Engineer: The target is bacterial tRNA(adenine(34)) deaminase: MQAERFMRRAVELARGNIGQGGRPFGAVLVRDGQVLAEAANGIHLDHDPSAHAEMLAIRRASAVLGTPRLDGCTIYASGHPCPMCLAAMYISGVGEAWYAYSNEDGAPYGLSTTAVYERLMAGPASPGSGLRQLRPEGEDGLYREWAQRCG

The starting nanobody, numbered sequentially along its chain, is: QVQLVESGGGLVQAGGSLRLSCAASGFTGRPIAMGWYRQAPGKEREFVAAIFILISSAYYADSVKGRFTISRDNAKNTVYLQMNSLKPEDTAVYYCAVDTIDRDNPYNGERYWGQGTQVTVSS

Here is the predicted structure of the unmutated complex.
């Protein structure tokens, strides 16, 4: 009942975003039954490829709470979170997440992130991954410096 | 102690079915994914299926899509792999894996492996 209302709001945000030229994704972030943040996909506004609805909701909720920790929060996402958004939920400590439209629902419209999940799960052994290490000459102590100065 | 106990392997004829299970316990971090990998003789270990715990979404290797189904029992930290329409090329040792991250430092994490269970599919 309350969860359904939050999800309807996420879908409303997604639907409204279509009229503004954006992708149909919305998110509502809640703690203790109170909405801390709402967002729609904002990629079209600033050409920020990370401006997914969930990412924006996380950023806004963290700002409202004054902390990068979102323990006890729930995200209601209109669409299936992409791997970036899911990682952000883990890093921030979001405790629960729901989605309305699946990657299967989005696939006919080019809105599925299934391929990104599968690519990441294939790991660094995949040909053409593009991720390689390049250690600058002489660079070896950055994290040791951090630990000594901030630890 | 972290423990991953696989069961359900065995010998089955092509076209048959098996159901693997993996009971996971003893980890202190936050579990984020559970899954299955397999290693055939002379080959590299390969991804089979995974379920992401927070969103309960499942992903599969192309070679098993439509034939295998991963599921999870939230109450028991147990993951299942239902394997239907088995083929001889599915013969491998199947390993359960659980990925965790530290609750206090999400940049720290561990992957834990089970001992493996043999699946043999005969012609």
């Amino acid at each position: 009942m309350q969860a359904e209302r939050f999800m309807r709001r996420a879908v409303e945000l997604a639907r409204g975003n279509i009229g503004q030229g954006g992708r149909p994704f919305g998110a509502v972030l809640v703690r203790d039954g109170q909405v801390l943040a709402e967002a729609a996909n904002g990629i079209h506004l600033d050409h920020d490829p990370s401006a997914h609805a969930e990412m924006l909701a996380i950023r806004r909720a963290s700002a409202v709470l004054g902390t990068p920790r979102l323990d006890g929060c729930t995200i209601y996402a209109s669409g299936h979170p992409c791997p970036m958004c899911l990682a952000a939920m883990y890093i921030s400590g979001v405790g629960e997440a729901w989605y309305a439209y699946s990657n299967e629902d989005g696939a006919p419209y080019g809105l599925s992130t299934t391929a990104v999940y599968e690519r990441l799960m294939a790991g660094p052994a995949s040909p053409g991954s593009g991720l390689r290490q390049l250690r600058p000459e002489g660079e070896d102590g950055l994290y040791r410096e951090w630990a000594q100065r901030c630890g | 102690q972290v423990q991953l106990v696989e069961s359900g392997g065995g010998l089955v004829q092509a076209g048959g079915s098996l159901r693997l299970s993996c009971a996971a316990s003893g980890f202190t971090g936050r579990p984020i994914a559970m899954g299955w990998y397999r290693q055939a003789p002379g080959k590299e270990r390969e991804f089979v299926a995974a379920i992401f715990i927070l969103i309960s979404s499942a992903y599969y290797a192309d070679s098993v899509k439509g034939r295998f189904t991963i599921s999870r029992d939230n109450a028991k930290n147990t993951v299942y792999l239902q394997m239907n329409s088995l083929k001889p090329e599915d013969t491998a040792v199947y390993y359960c894996a659980v990925d965790t991250i530290d609750r206090d430092n999400p940049y720290n994490g561990e992957r834990y492996w089970g001992q493996g269970t043999q699946v043999t599919v005969s012609s």

Analyst: All structures and effects here come from comparing computed predictions, not from measurement.

Engineer: Which direction does the affinity move with A33→M + I55→L?

Analyst: Upward, in the prediction, so this mutant becomes the running best. Position 33 in CDR1 makes no steady target contact either way. In CDR2, residue 55 keeps the target's L86 and trades Y99 for P81. Leucine may fit there better, but this pair cannot separate the two mutations.

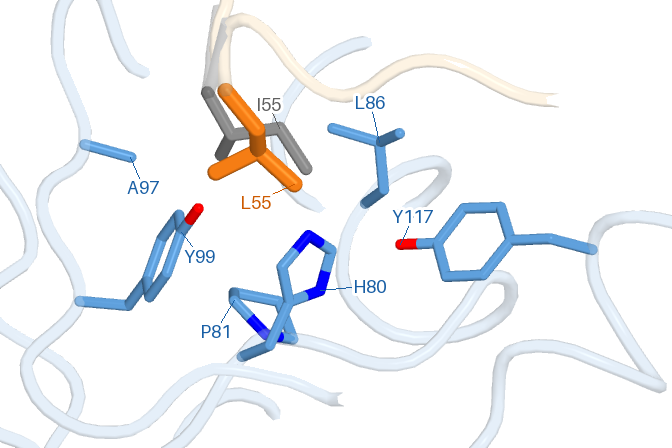
I55→L beside target P81, L86 and Y99, with the old side chain gray, the new one orange and target residues blue. The close-ups each come from a single predicted structure, whose polar contacts are dashed; the text counts only contacts that most of the models share.

Engineer: Would L54→K bind more weakly than the running best, or more strongly?

Analyst: More weakly, the prediction says. The binder's L54 lies against target L86, M89, Y90, E96 and A97. Lysine hydrogen-bonds to the backbone of target V94 and G95, but of the old partners keeps only Y90 and A97. Polar bonds apparently cannot repay the lost hydrophobic packing.

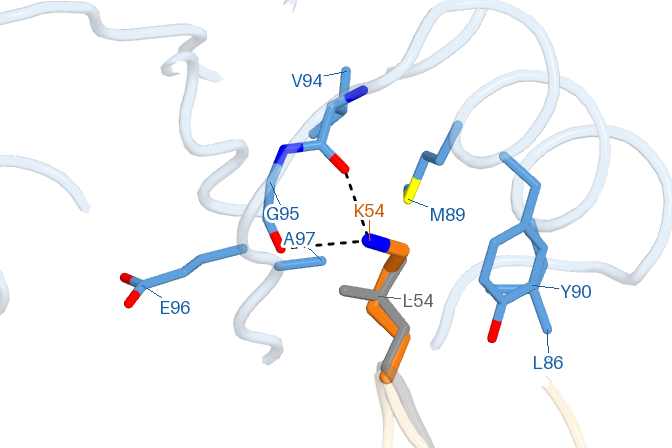
L54→K among target L86, M89, Y90, V94 and G95.

Engineer: Does I53→M + Y59→D tend to improve or spoil binding?

Analyst: It is predicted to spoil it badly, leaving no reliable pose. In CDR2, I53 only grazes target Y90, while Y59 rests on target T114, Y117 and E118. Aspartate would remove that ring and put a negative charge near E118, a plausible cause, though methionine may contribute.

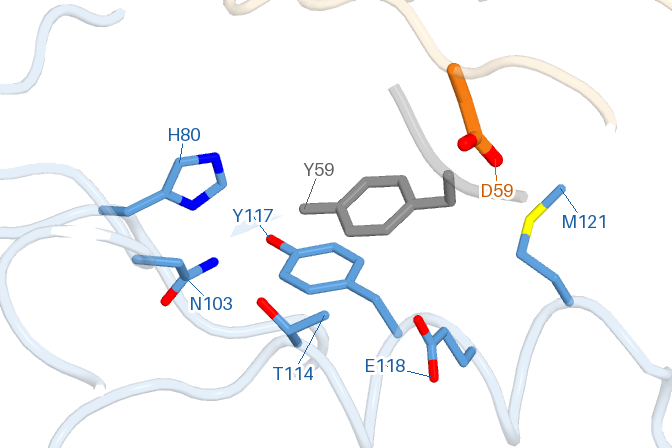
Y59→D near target T114, Y117 and E118.

Engineer: Where does F52→K + L54→R take the affinity?

Analyst: Sharply downward in the prediction, with no trustworthy placement of the binder. Its F52, also in CDR2, normally sits against target L86, Y117 and M121. Charging both this position and 54 probably asks too much of a largely nonpolar surface.

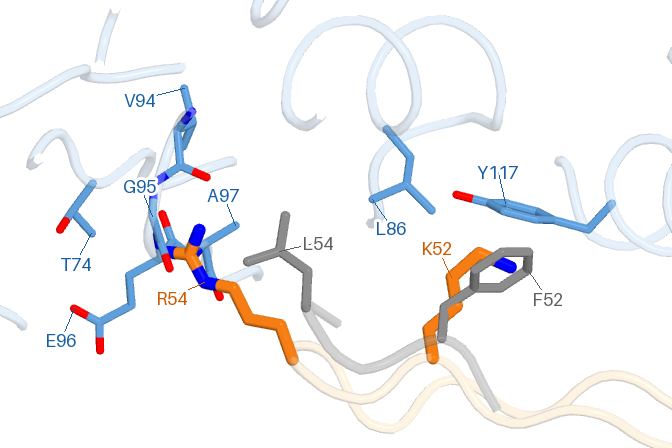
F52→K + L54→R laid onto the earlier design's pose, near target L86, E96, A97 and Y117.

Engineer: Would R30→Y be weaker or stronger?

Analyst: Weaker, as modelled. R30 in CDR1 leans on target Y90 and hydrogen-bonds to the backbone of target V94. Tyrosine merely brushes Y90 and G95, suggesting that a rigid ring cannot reproduce arginine's flexible reach.

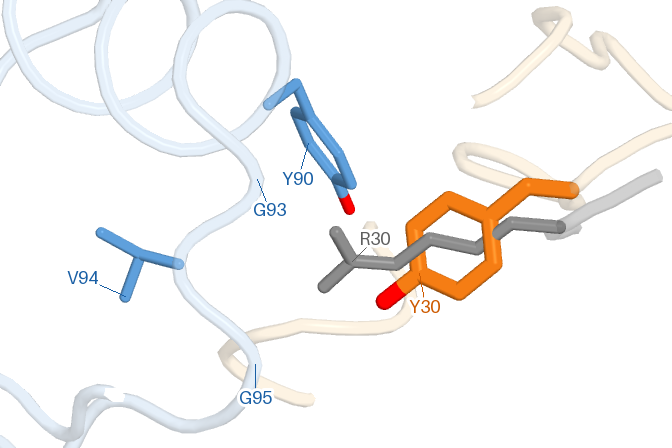
R30→Y beside target Y90, V94 and G95.

Engineer: Does F52→R help or hurt?

Analyst: It seems to do neither in the prediction, so the running best stands. Arginine keeps target L86 and Y117, perhaps through its hydrocarbon stem, but loses M121. The binder's S57 gains target Y99, while several other contacts go. Position 52 can evidently tolerate a charge.

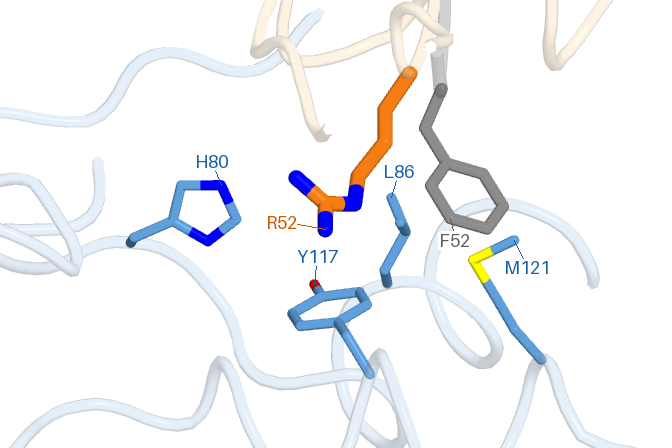
F52→R beside target L86, Y117 and M121.

Engineer: Which way does affinity move with F52→Y + Y59→K?

Analyst: Downward, as computed. Tyrosine 52 leaves its three target partners and only skims Y90, and lysine 59 finds no steady contact. The binder's R30 and I32 also lose their original hydrogen bonds, although R30 forms another. The binder appears to shift, and either mutation could be responsible.

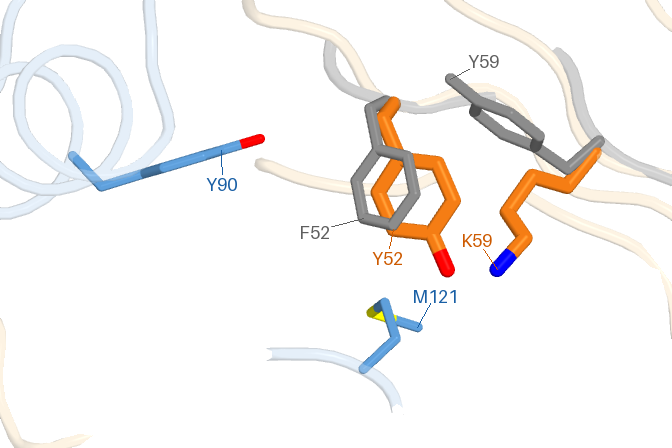
F52→Y + Y59→K near target Y90 and M121, with the old binder laid onto the new pose.

Engineer: Would L55→M + S57→Q bind more weakly or more strongly?

Analyst: The prediction is more weakly. Methionine adds target A97 and Y99 to P81 and L86, and glutamine stays against target H80, as serine did. However, the binder's F52 loses target Y117, and its Y59 loses T114. The longer side chains may displace their CDR2 neighbours.

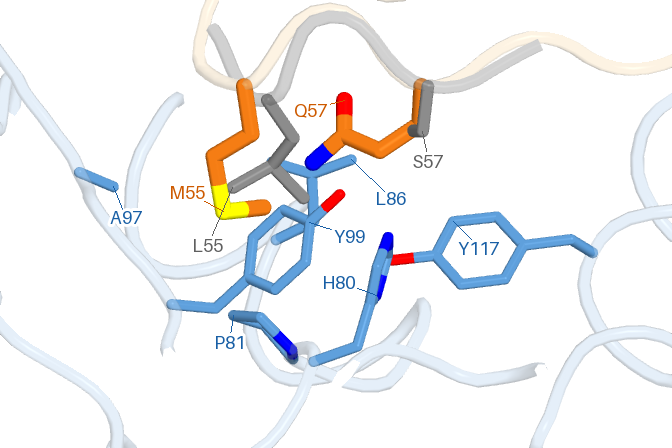
L55→M + S57→Q among target H80, P81, L86, A97 and Y99.

Engineer: Does R30→I + L54→V improve or spoil binding?

Analyst: It spoils predicted binding severely, and no dependable pose emerges. Isoleucine cannot make arginine's side-chain hydrogen bond to target V94, and valine has less reach than leucine toward target L86 and M89. Two holds around target Y90 probably loosen together.

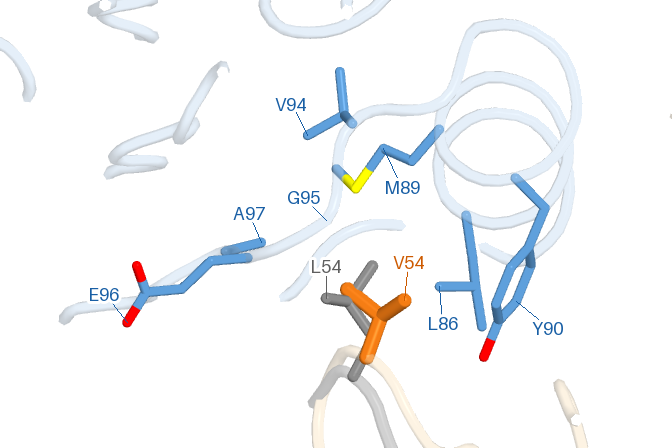
L54→V among target L86, M89, Y90 and A97.

Engineer: What does F52→L do to the affinity?

Analyst: The predicted affinity rises, and this is the new running best. Leucine touches the same target residues, L86, Y117 and M121, while the binder's L54 loses its backbone hydrogen bond to target Y90. The contacts don't explain the gain; a smaller, more flexible hydrophobe may simply fit better.

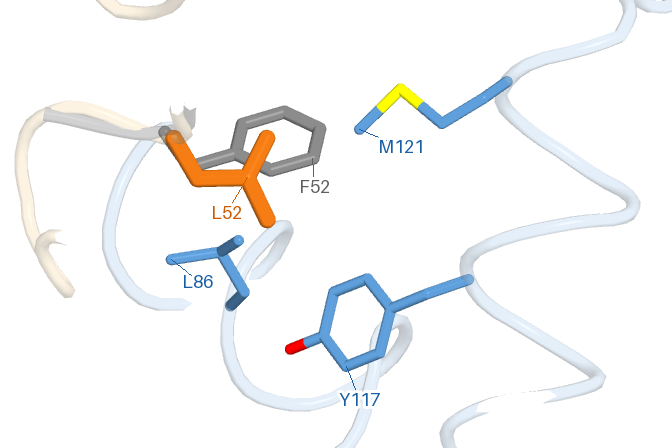
F52→L against target L86, Y117 and M121.

Engineer: With L52 in place, would R30→Y be weaker or stronger?

Analyst: Weaker again in the prediction. Tyrosine now makes no steady target contact, giving up both Y90 and the V94 backbone. That supports the inference that arginine's reach and hydrogen bonding matter here.

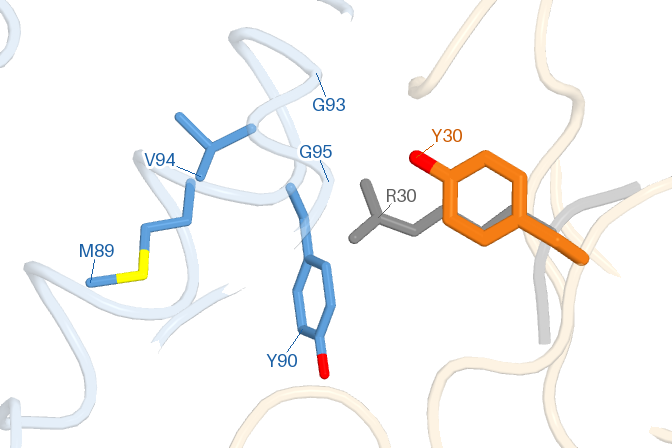
R30→Y near target M89, Y90 and V94.

Engineer: Does L52→Y + Y59→W tend to help or hurt?

Analyst: It hurts modelled binding greatly. Tryptophan retains tyrosine's current target partners, T114, Y117 and M121, but tyrosine 52 loses L86 and Y117, keeping only M121. Two enlarged side chains may crowd the same target helix, though neither can be blamed alone.

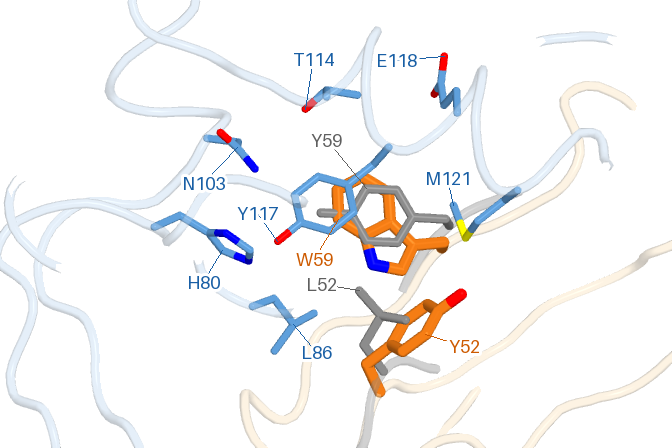
L52→Y + Y59→W near target L86, T114, Y117 and M121.

Engineer: Which direction does affinity go with Y59→I?

Analyst: Upward, as computed, and the running best takes on I59. Isoleucine keeps only target Y117. The binder's S57 gains target Y99, but its L52 loses M121 and its R103 loses a backbone hydrogen bond to target R69. These contacts leave the improvement unexplained, though a compact hydrophobe may let CDR2 settle more comfortably.

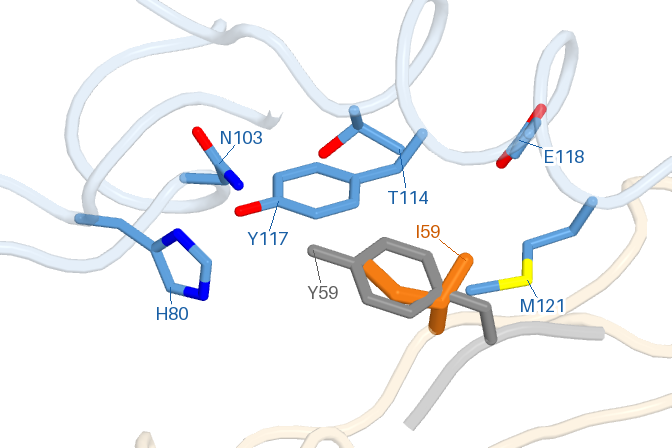
Y59→I near target T114, Y117 and M121.

Engineer: Would L55→I be weaker or stronger?

Analyst: Weaker, by the prediction. The restored isoleucine adds target A97 and Y99 to P81 and L86, yet the binder's R30 comes off target Y90. This single mutation favors leucine in the present background, probably for its shape. Touching more residues need not mean fitting better.

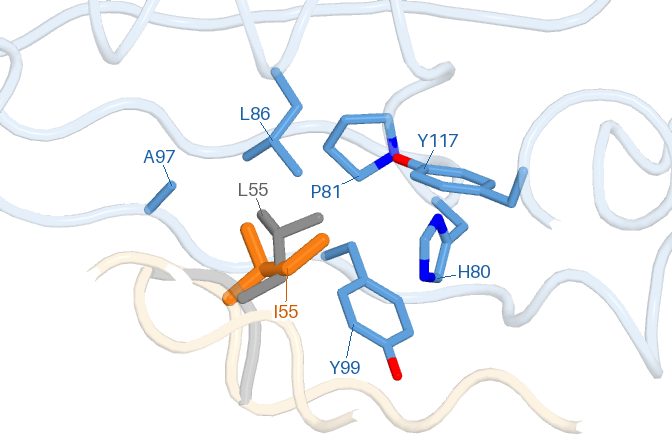
L55→I among target P81, L86, A97 and Y99.

Engineer: Does L54→I + S57→N improve or spoil binding?

Analyst: It is expected to spoil it considerably. Isoleucine loses target A97, and asparagine keeps serine's hydrogen bond to target H80 but loses Y99. The binder's R30 also drops its bond to target V94. Such conservative changes suggest a tight fit, without showing which matters more.

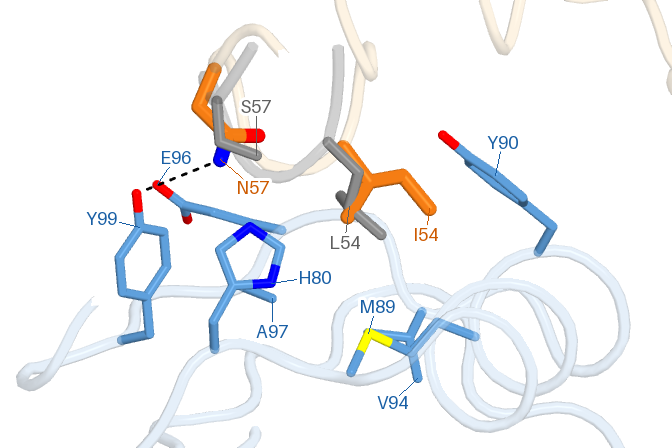
L54→I + S57→N near target H80, M89, Y90, A97 and Y99.

Engineer: Where does the affinity go with L52→H + L54→Y?

Analyst: Far downward in the prediction, with no credible pose. Both binder leucines normally meet target L86. Rigid rings carrying polar groups probably suit that shared hydrophobic spot poorly.

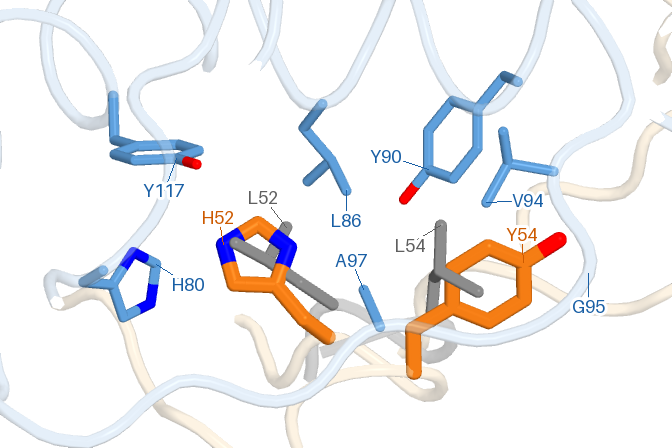
L52→H + L54→Y near target L86, Y90, A97 and Y117.

Engineer: Would P106→Y bind more weakly or more strongly?

Analyst: Probably neither; they are predicted to be roughly equal, and proline stays. This CDR3 proline touches target I91. Tyrosine keeps that, adds S92 and G93, and hydrogen-bonds to R69 and D71, all on the target. The binder's R30 loses target Y90, which may offset those gains.

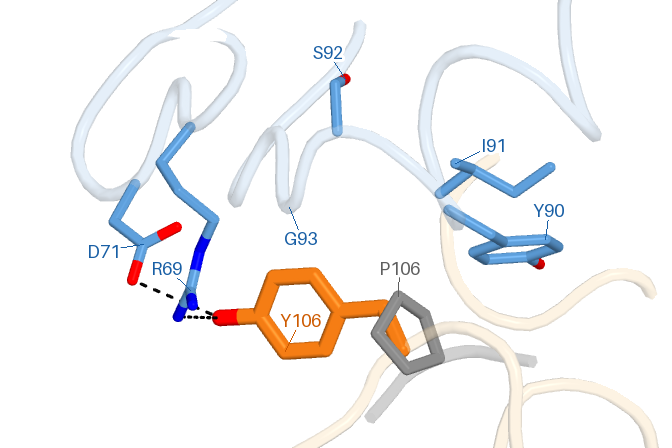
P106→Y among target R69, D71, I91, S92 and G93.

Engineer: Does Y107→E help or hurt?

Analyst: Neither, as modelled, so tyrosine stays. Both side chains touch target I91 from CDR3, suggesting that the ring is dispensable. Elsewhere, the binder's A50 gains target M121 and its R30 loses Y90.

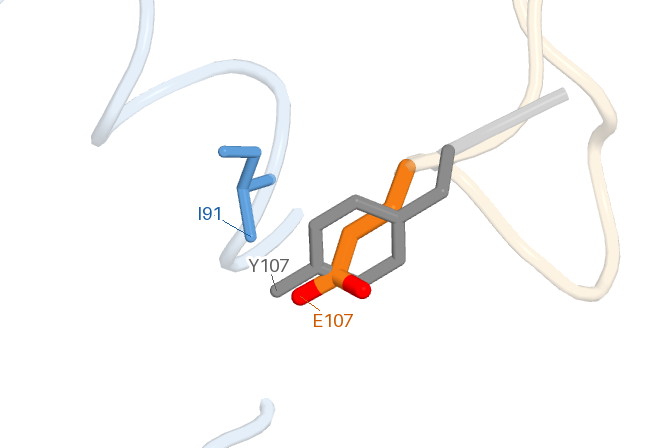
Y107→E beside target I91.

Engineer: Which design is best overall?

Analyst: The one carrying A33→M + F52→L + I55→L + Y59→I, predicted to bind far better than the start, with a confidently modelled interface: QVQLVESGGGLVQAGGSLRLSCAASGFTGRPIMMGWYRQAPGKEREFVAAILILLSSAIYADSVKGRFTISRDNAKNTVYLQMNSLKPEDTAVYYCAVDTIDRDNPYNGERYWGQGTQVTVSS

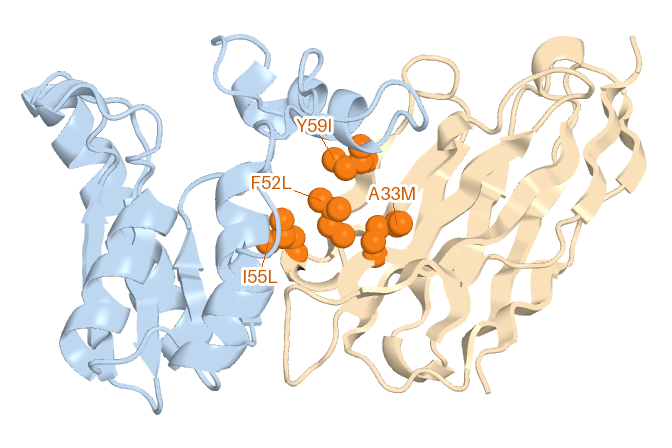
The whole final complex, with the target pale blue, the binder pale orange and side chains that differ from the start as orange spheres.

Engineer: What does this target want from a binder?

Analyst: The predictions favor aliphatic CDR2 side chains on the helical surface around target L86, M89, Y90 and Y117: leucines at binder positions 52, 54 and 55, and isoleucine at 59. Every mutant replacing L54 fares worse, although only lysine is tried alone. Small S57 appears to suit target H80 and Y99.

They also favor keeping binder R30, which bonds to the target's V94 backbone and joins I32 and I101 around target Y90. Framework F47 meets target M121 and K65 forms a salt bridge with target E118, though neither is varied. Binder positions 106 and 107 seem more forgiving.

The predictions argue against tyrosine at 30 and, with less certainty because they come in pairs, against charge or extra bulk at 59, polar rings at 52 and larger residues at 57. Above all, they favor a good fit over additional contacts.